Student: Which surface of the target, a protein adenylyltransferase, does this antibody Fv cover?

The target sequence is: MDALSLLREHEPELKKRFSVAKIGIFGSFSRREERLDSDVDILVTFQEGKKTFDNFMGTKFYLEDLFQRKVDLVTDAALKPLIREPILQEVVYA

The starting design is: VH: QVQLVQSGAEVKKPGASVKVSCKASGYTFTKHAINWVRQAPGQGLEWMGEIQPGVAYTNYDEKFQGRVTMTRDTSISTAYMELSRLRSDDTAVYYCARSTRHIIGSLGYWGQGTTVTVSS VL: DIQMTQSPSFLSASVGDRVTITCRASQSIGSNLAWYQQKPEKAPKRLIYKASKLDSGVPSRFSGSGSGTEFTLTISSLQPEDFATYYCQQRYNGDATFGQGTKLEIK

Computed backbone of the complex, before any changes:
């Protein structure tokens, strides 16, 4: 599975349906170190005023259907200060 | 076993609204989207949209934007489709169908269909 | 939106025949295609998902193939119970669209 290619193919739909502004992959999938059972780590931002439970969970559900595995979906604001900059340097955006 | 049971046939006048129910059983209602598909007499299948009952996610085909509303009541595992400003070409059988996934799955289980007749 | 075009719209065949129904997508959908069978006055029944995977209980004479924009449903030896209307459906993203259908009738 090429998670980045799938994410890029489906980014327009994520923007349309869930008001996604930016979305990218980090963690083991961005480093190509994933195992067969690895979760996919996804960083998302939503359009202004559109960070809602429904948009977040809708995005998570869509991506889990797409990748057929668990997705760890994280917003920018949810990144703890100590790990924020390393993740932002690692993330590969769609 | 998965079962979808729809409300009975409806006869409506142009300009009215219709609300069709779809009661689900045999699975976790909040984990699978319910899709609505209609079929006019002698015509093919037409996807209208979907609702993910676990969240307020809906997605409507462009053709029905502004006229269709899909809702659910998770306490009774029931999905609803309401179509407003009916016209004679809305006469069709309306099906609910369950996605095999949260949202973007194919339709493995179908209700029995609800005939809606819009007569002038 | 992704348009799905089926061919033929109508097909007449005899029991025992091999039949092929084609579905074309207006853009690549990968393998995100399903096939449905519908008999008169009945709800559709899914036959094939992910272009080529047979649904549970579907006879092995049914097969699906294709990826990208071109897909086929094949019935290797037509049986009396196979006379029905067949639909393809794309499920690439949030939207779904059906082909217009192929009515398969007895010759």
């Amino acid at each position: 599975m090429d998670a980045l290619s799938l994410l890029r193919e489906h980014e327009p739909e994520l923007k349309k349906r869930f008001s996604v502004a930016k979305i990218g992959i980090f963690g083991s999938f961005s480093r190509r170190e994933e195992r067969l059972d690895s979760d996919v780590d996804i960083l998302v931002t939503f359009q202004e005023g559109k960070k809602t439970f429904d948009n977040f969970m809708g995005t998570k559900f869509y991506l889990e259907d797409l990748f057929q595995r668990k997705v760890d979906l994280v917003t920018d604001a949810a990144l703890k200060p100590l790990i924020r900059e390393p993740i932002l340097q690692e993330v590969v955006y769609a | 076993q998965v079962q979808l049971v729809q409300s009975g046939a409806e006869v409506k006048k142009p300009g009215a609204s219709v609300k069709v129910s779809c009661k689900a059983s045999g699975y976790t209602f909040t984990k699978h989207a319910i899709n609505w598909v209609r079929q006019a007499p002698g015509q093919g299948l037409e996807w209208m949209g979907e609702i993910q009952p676990g969240v307020a996610y809906t997605n409507y085909d462009e053709k029905f934007q502004g006229r269709v509303t899909m809702t659910r009541d998770t306490s009774i595992s029931t999905a609803y489709m309401e179509l407003s400003r009916l016209r004679s070409d809305d006469t069709a059988v309306y099906y609910c169908a369950r996605s095999t996934r949260h949202i973007i799955g194919s339709l493995g289980y179908w209700g029995q269909g609800t005939t809606v007749t819009v007569s002038s | 939106d992704i348009q799905m075009t089926q061919s033929p719209s109508f097909l007449s065949a005899s029991v025992g025949d091999r039949v092929t129904i084609t579905c074309r997508a207006s853009q690549s959908i990968g393998s995100n295609l399903a096939w449905y069978q519908q008999k008169p006055e009945k709800a559709p029944k899914r036959l094939i998902y992910k272009a080529s995977k047979l649904d549970s209980g579907v006879p092995s004479r049914f097969s699906g193939s294709g990826s990208g924009t071109e897909f086929t449903l094949t019935i290797s030896s037509l049986q009396p119970e196979d006379f029905a209307t067949y639909y393809c459906q794309q499920r690439y993203n949030g939207d779904a669209t059906f082909g217009q259908g192929t009515k398969l009738e007895i010759k």

Tutor: It covers a mostly helical patch where the aromatic Phe18, Phe61 and Tyr62 lie among charged residues, including Glu9, Glu13, Arg17, Asp54 and Asp65. All structures and binding changes here are computed, not measured. Binder residues carry VH or VL, and the rest are the target's. Numbering runs sequentially along each chain.

Student: VH His102 in CDR-H3 rests against Phe61 and Asp65, while VL Lys50 in CDR-L2 grazes Gln68. How does combining VH p.His102Phe and VL p.Lys50Phe alter the interaction?

Tutor: The predicted interaction is diminished, so the start remains the incumbent, our best design so far. The mutant cannot be placed reliably on the target, leaving no contacts to explain the loss or separate the substitutions.

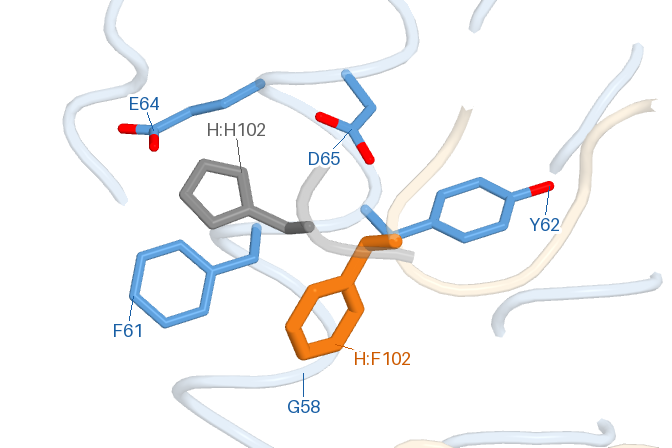
VH p.His102Phe near target Phe61, Glu64 and Asp65, with the old side chain gray, the new one orange and target residues blue. These views use one predicted model apiece and draw its polar contacts as dashes; only those that persist from model to model count as bonds in the text.

Student: VL Gly94 in CDR-L3 only brushes Glu13 and Arg17. Is VL p.Gly94Ser worth pursuing?

Tutor: Yes, it is predicted to bind better and becomes the incumbent. The serine packs against Glu13 and hydrogen-bonds to it, although VL Asn93 loses its packing there. The hydroxyl probably gives the carboxylate a partner that glycine lacks.

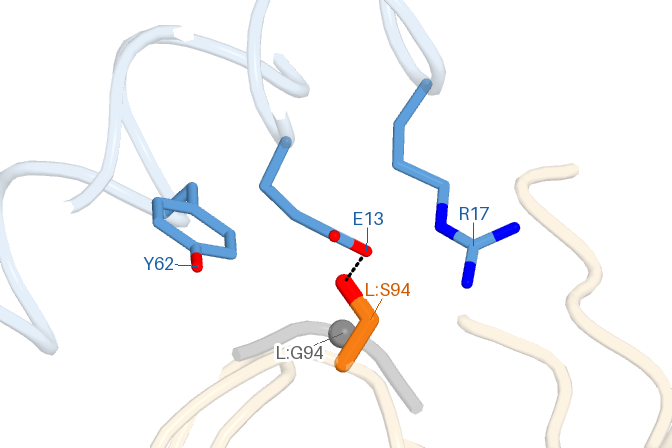
VL p.Gly94Ser with target Glu13, Arg17 and Tyr62.

Student: Besides touching Phe61 and Asp65, VH His102 makes a backbone hydrogen bond to Asp65. Could VH p.His102Leu boost binding?

Tutor: No, predicted binding falls sharply, and the incumbent stays. No dependable pose emerges, so I can only suggest that leucine misses the histidine's flat shape or polarity.

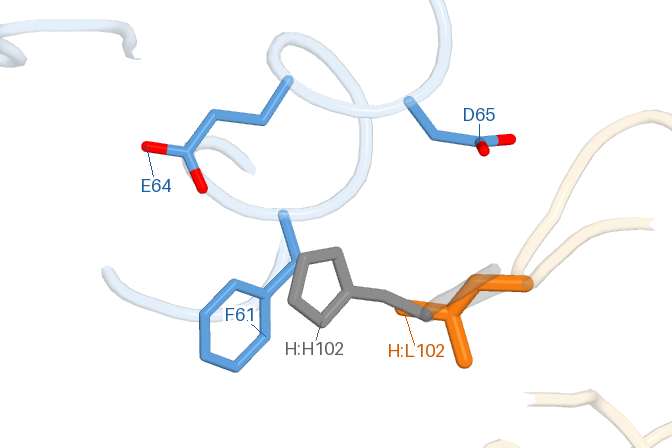
VH p.His102Leu with target Phe61, Glu64 and Asp65.

Student: VH Ile104 in CDR-H3 lies against Tyr62 and Asp65, its backbone bonded to Asp65. What does VH p.Ile104Leu do to the interaction?

Tutor: It leaves the modelled interaction about the same, so isoleucine stays. Leucine makes the same contacts, suggesting that either aliphatic shape fits.

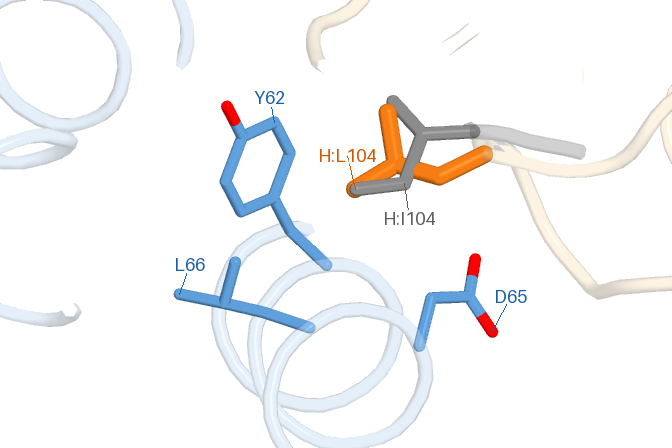
VH p.Ile104Leu with target Tyr62, Asp65 and Leu66.

Student: VH Asn59 in CDR-H2 hydrogen-bonds to Arg17. VH Ile103 in CDR-H3 touches Phe61 and bonds through its backbone to Asp65. Is VH p.Asn59Asp with VH p.Ile103Asn worth pursuing?

Tutor: No, it is predicted to bind far worse and is dropped. There is no trustworthy pose to inspect. A polar amide may suit the aromatic surface poorly, but either substitution could be responsible.

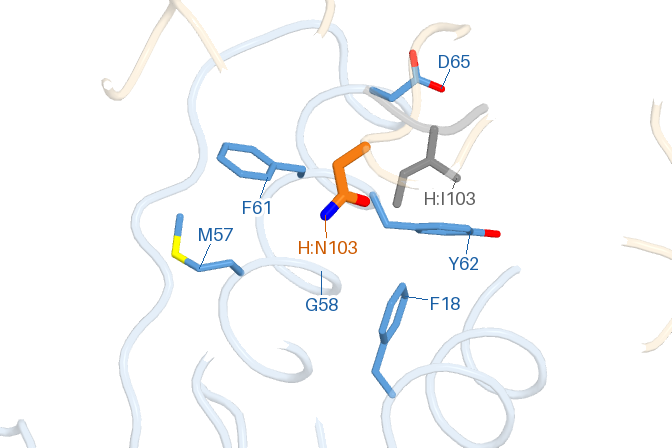
VH p.Ile103Asn with target Phe18, Phe61, Tyr62 and Asp65.

Student: In CDR-H2, VH Gln52 meets Phe61, and VH Val55 meets Asp54, Met57 and Phe61. Could VH p.Gln52Asp with VH p.Val55His raise affinity?

Tutor: No, expected affinity drops steeply, and neither is kept. The mutant's placement is uncertain, though extra charge and polarity beside Met57 and Phe61 are plausible liabilities.

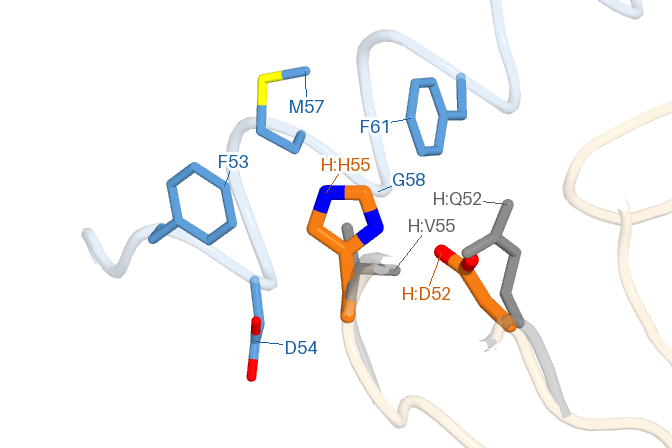
VH p.Val55His and VH p.Gln52Asp laid onto the earlier design's pose, with target Asp54, Met57 and Phe61.

Student: VH Arg101 in CDR-H3 contacts Asp65 and hydrogen-bonds to Gln68, while VL Gly30 in CDR-L1 has no steady contact. How do VH p.Arg101Gly and VL p.Gly30His together alter the interaction?

Tutor: The predicted interaction is greatly enhanced, and both join the incumbent. VH Gly101 scarcely reaches Asp65, VL His30 hydrogen-bonds to Glu9, and VH Ile103 gains packing against Phe18. The new bond may help, and glycine may let CDR-H3 settle better, but this mutant cannot divide the credit.

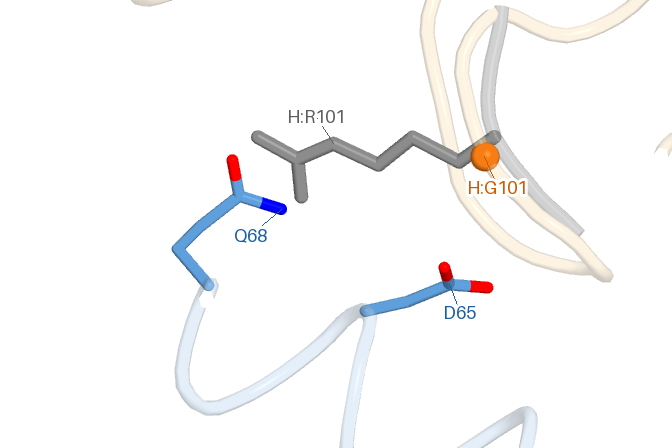
VH p.Arg101Gly with target Asp65 and Gln68.

Student: VH Ala56 in CDR-H2 now skims Asp54, and VH Ile104 still meets Tyr62 and Asp65. Is VH p.Ala56His with VH p.Ile104Arg worth taking forward?

Tutor: No, computed binding is far worse. VH His56 hydrogen-bonds to Asp54 and VH Arg104 keeps the isoleucine's contacts, but Arg17 loses its packing with VH Tyr57 and a hydrogen bond from VL Ser94. Those losses may contribute, as may placing a charge against Tyr62.

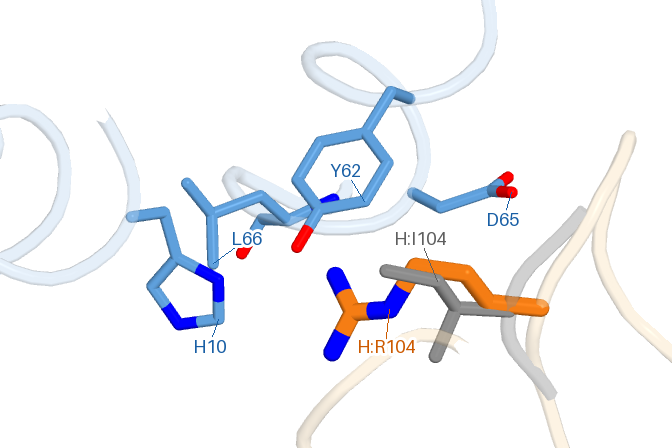
VH p.Ile104Arg with target His10, Tyr62, Asp65 and Leu66.

Student: In the incumbent, VL Ser94 hydrogen-bonds to both Glu13 and Arg17. Could the reversal, VL p.Ser94Gly, boost binding?

Tutor: No, it is expected to reduce binding, so serine stays. Glycine loses both bonds, VH Asn59 loses its bond to Arg17, and VH Ile104 comes off Tyr62. Gains elsewhere, including a VH Tyr57 bond to Arg17, apparently do not compensate. The comparison favors serine in both directions.

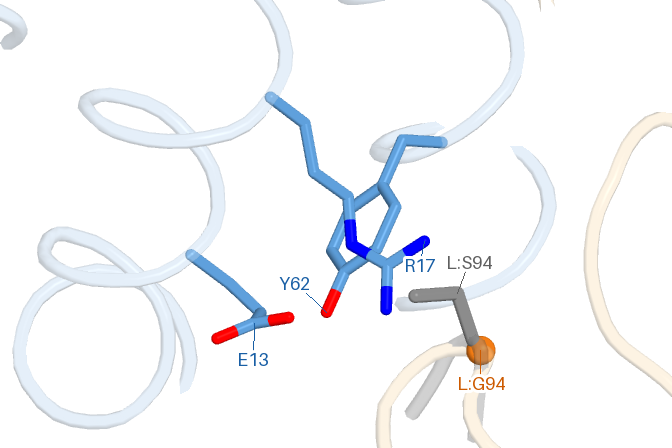
VL p.Ser94Gly with target Glu13, Arg17 and Tyr62.

Student: VH Gly101 has only a glancing contact with Asp65. How does VH p.Gly101His change the interaction?

Tutor: The modelled interaction is diminished, and glycine is retained. The new histidine rests on Asp65 and hydrogen-bonds to Gln68, but VH His102 trades a bond to Glu64 for one to Asp65, and VH Ile103 loses Phe18. That Phe18 contact first appears alongside VH Gly101, so a bulky side chain here may hold the loop in a less favorable position.

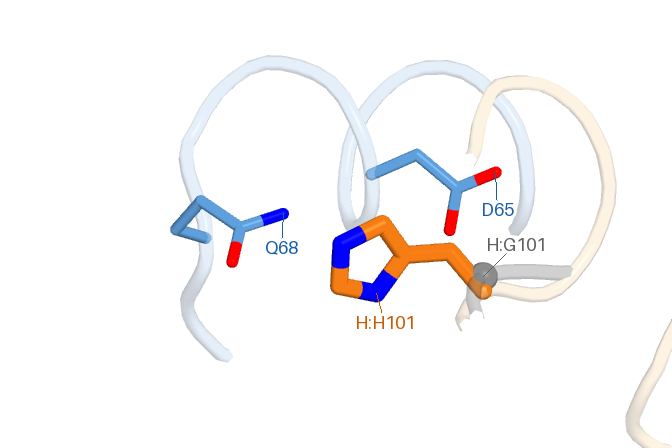
VH p.Gly101His with target Asp65 and Gln68.

Student: VH Val55 now touches Asp54 and Met57, and VL Asp95 in CDR-L3 forms a salt bridge with Arg17. Is VH p.Val55Ile with VL p.Asp95Thr worth pursuing?

Tutor: Yes, this mutant is predicted to bind better and becomes the incumbent. VH Ile55 reaches Phe61 as well, and VH Ile103 gains Gly58, while VL Thr95 only grazes Glu13 and Arg17. Better nonpolar packing may outweigh the lost salt bridge, although neither substitution is assessed alone.

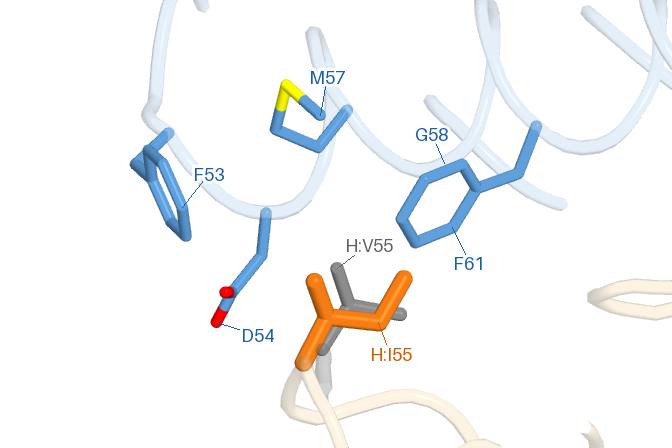
VH p.Val55Ile with target Asp54, Met57 and Phe61.

Student: VH Ile104 continues to lie against Tyr62 and Asp65. Could VH p.Ile104Arg by itself strengthen binding?

Tutor: No, predicted binding is much weaker, and the incumbent stands. Arginine keeps those contacts and adds Leu66, and VL Lys50 bonds to Gln68, but VH Ile103 loses Gly58. Despite the nearby aspartate, a long charged side chain probably costs too much to accommodate. This substitution could also account for the earlier loss when paired with VH p.Ala56His.

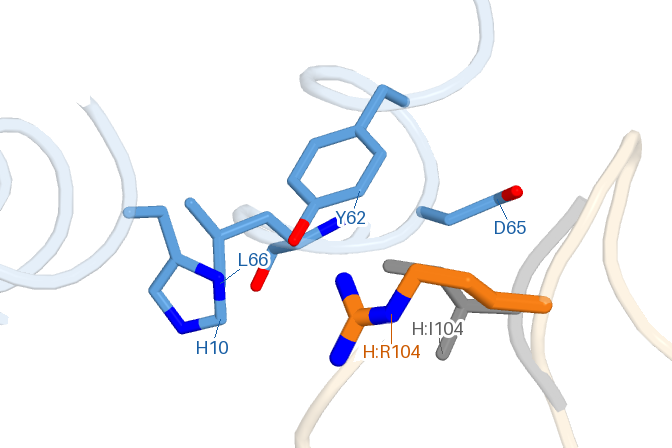
VH p.Ile104Arg with target His10, Tyr62, Asp65 and Leu66.

Student: With VH Ile104 on Tyr62 and Asp65, and VL Lys50 just reaching Gln68, how do VH p.Ile104Tyr and VL p.Lys50Asn affect the interaction?

Tutor: The computed interaction is greatly diminished, so neither is adopted. Tyrosine retains the contacts and adds a hydrogen bond to the Leu66 backbone, while VL Asn50 has no lasting contact. The contacts do not explain so large a loss. The ring may be too bulky, but its effect is not isolated.

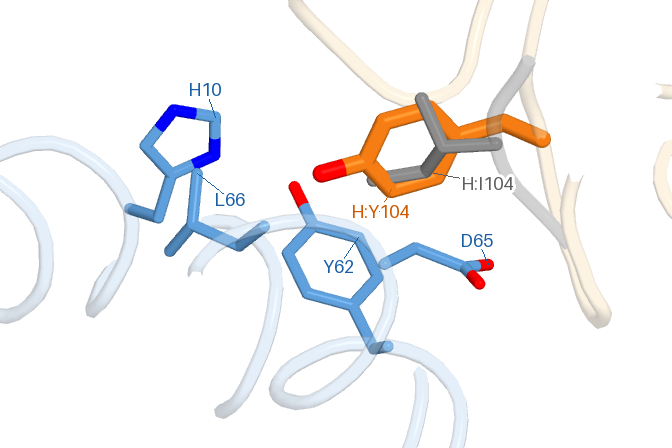
VH p.Ile104Tyr with target His10, Tyr62, Asp65 and Leu66.

Student: VH Ile103 now nestles among Phe18, Gly58, Phe61 and Tyr62, its backbone bonded to Asp65. Is VH p.Ile103Thr worth pursuing?

Tutor: No, it is predicted to bind far worse. Threonine keeps the backbone bond and adds another hydrogen bond to Asp65, but loses the packing, and VH Ile55 leaves Asp54. New VL contacts with Leu6 and His10 do not rescue it. Filling this aromatic hollow seems to matter more than adding polar bonds.

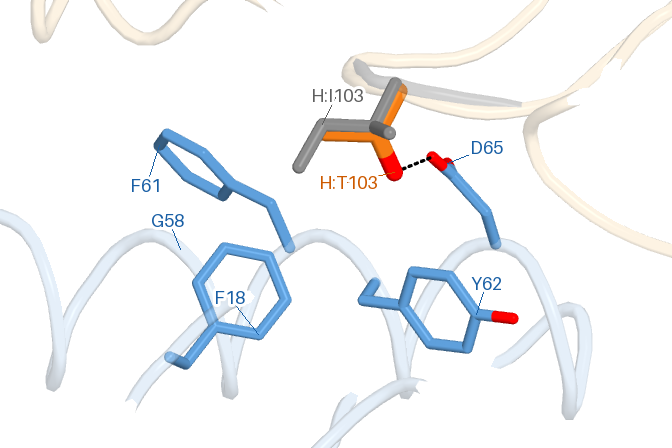
VH p.Ile103Thr with target Phe18, Gly58, Phe61, Tyr62 and Asp65.

Student: VH Gly54 in CDR-H2 lightly touches Phe53, and VH Ile103 occupies that hollow. Could VH p.Gly54Tyr with VH p.Ile103Val boost affinity?

Tutor: No, modelled affinity is far lower, and both are set aside. VH Tyr54 packs against Phe53 and Phe61, and Arg17 gains contacts, but VH Val103 loses Phe18 and Gly58 while keeping Phe61 and Tyr62. Valine may be too short, though the tyrosine could also be costly.

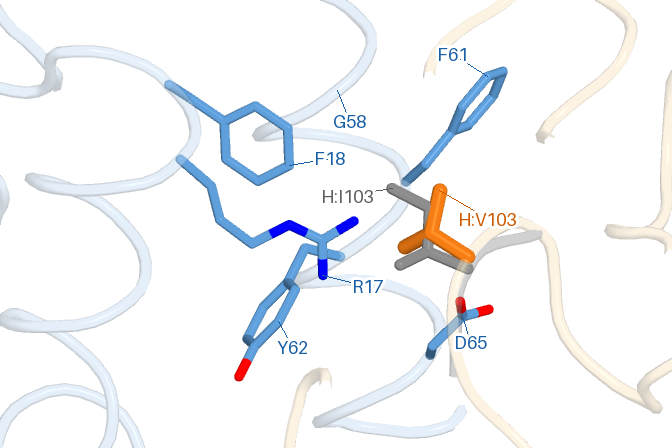
VH p.Ile103Val with target Phe18, Gly58, Phe61 and Tyr62.

Student: VH Ile103 sits in the same hollow, and VL Thr95 brushes Glu13 and Arg17. How does VH p.Ile103Leu with VL p.Thr95Lys alter the interaction?

Tutor: The predicted interaction is greatly diminished, leaving the incumbent in place. Leucine touches the same residues as isoleucine, and lysine finds no steady partner. VH Ile55 loses Asp54, and Arg17 bonds to VH Tyr57 instead of VH Asn59. Leucine's different branching or repulsion between the lysine and Arg17 could be responsible.

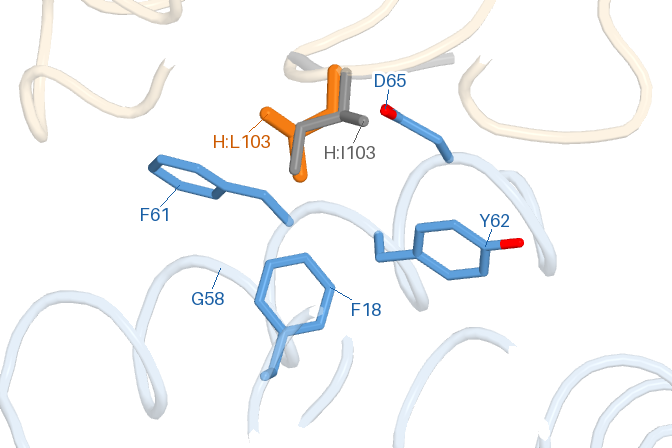
VH p.Ile103Leu with target Phe18, Gly58, Phe61 and Tyr62.

Student: Which design ranks best overall?

Tutor: The incumbent carrying VH p.Val55Ile, VH p.Arg101Gly, VL p.Gly30His, VL p.Gly94Ser and VL p.Asp95Thr. It is predicted to bind far better than the start, with a confidently modelled interface.

Its sequence is: VH: QVQLVQSGAEVKKPGASVKVSCKASGYTFTKHAINWVRQAPGQGLEWMGEIQPGIAYTNYDEKFQGRVTMTRDTSISTAYMELSRLRSDDTAVYYCARSTGHIIGSLGYWGQGTTVTVSS VL: DIQMTQSPSFLSASVGDRVTITCRASQSIHSNLAWYQQKPEKAPKRLIYKASKLDSGVPSRFSGSGSGTEFTLTISSLQPEDFATYYCQQRYNSTATFGQGTKLEIK

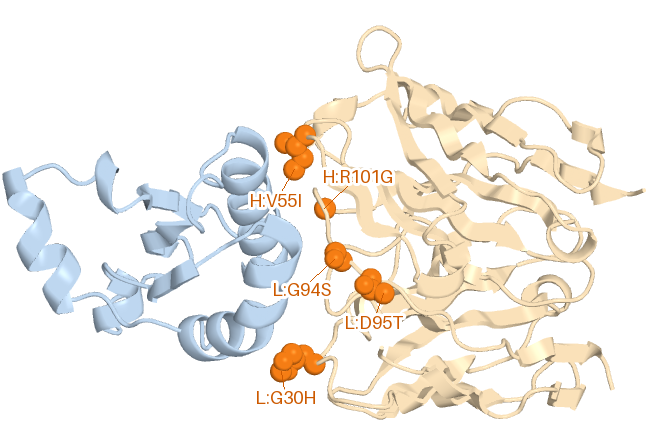
The whole final complex, with the target pale blue, the binder pale orange and side chains that differ from the start as orange spheres.

Student: What does this target want from a binder?

Tutor: The predictions favor a closely fitted aliphatic center. VH Ile103 fills the hollow formed by Phe18, Gly58, Phe61 and Tyr62, and isoleucine or leucine at VH position 104 covers Tyr62. VH His102 is preferred beside Phe61, and all three positions bond through their backbones to Asp65. Glycine is favored at VH position 101, perhaps because it lets that loop settle. VH Gln52, VH Ile55 and VH Tyr57 extend the packing over Phe61, Met57 and Phe18.

Around the rim, the predictions favor hydrogen-bonding side chains, most clearly VL Ser94 facing Glu13 and Arg17. VL His30 and VL Tyr92 at Glu9, and VH Asn59 at Arg17, fit that pattern, although their individual worth is not established.

They argue against leucine at VH position 102, threonine at VH position 103 and arginine at VH position 104. Paired substitutions also cast doubt on other replacements for VH Ile103 and on tyrosine at VH position 104. Above all, they disfavor giving up the central nonpolar fit for an extra hydrogen bond.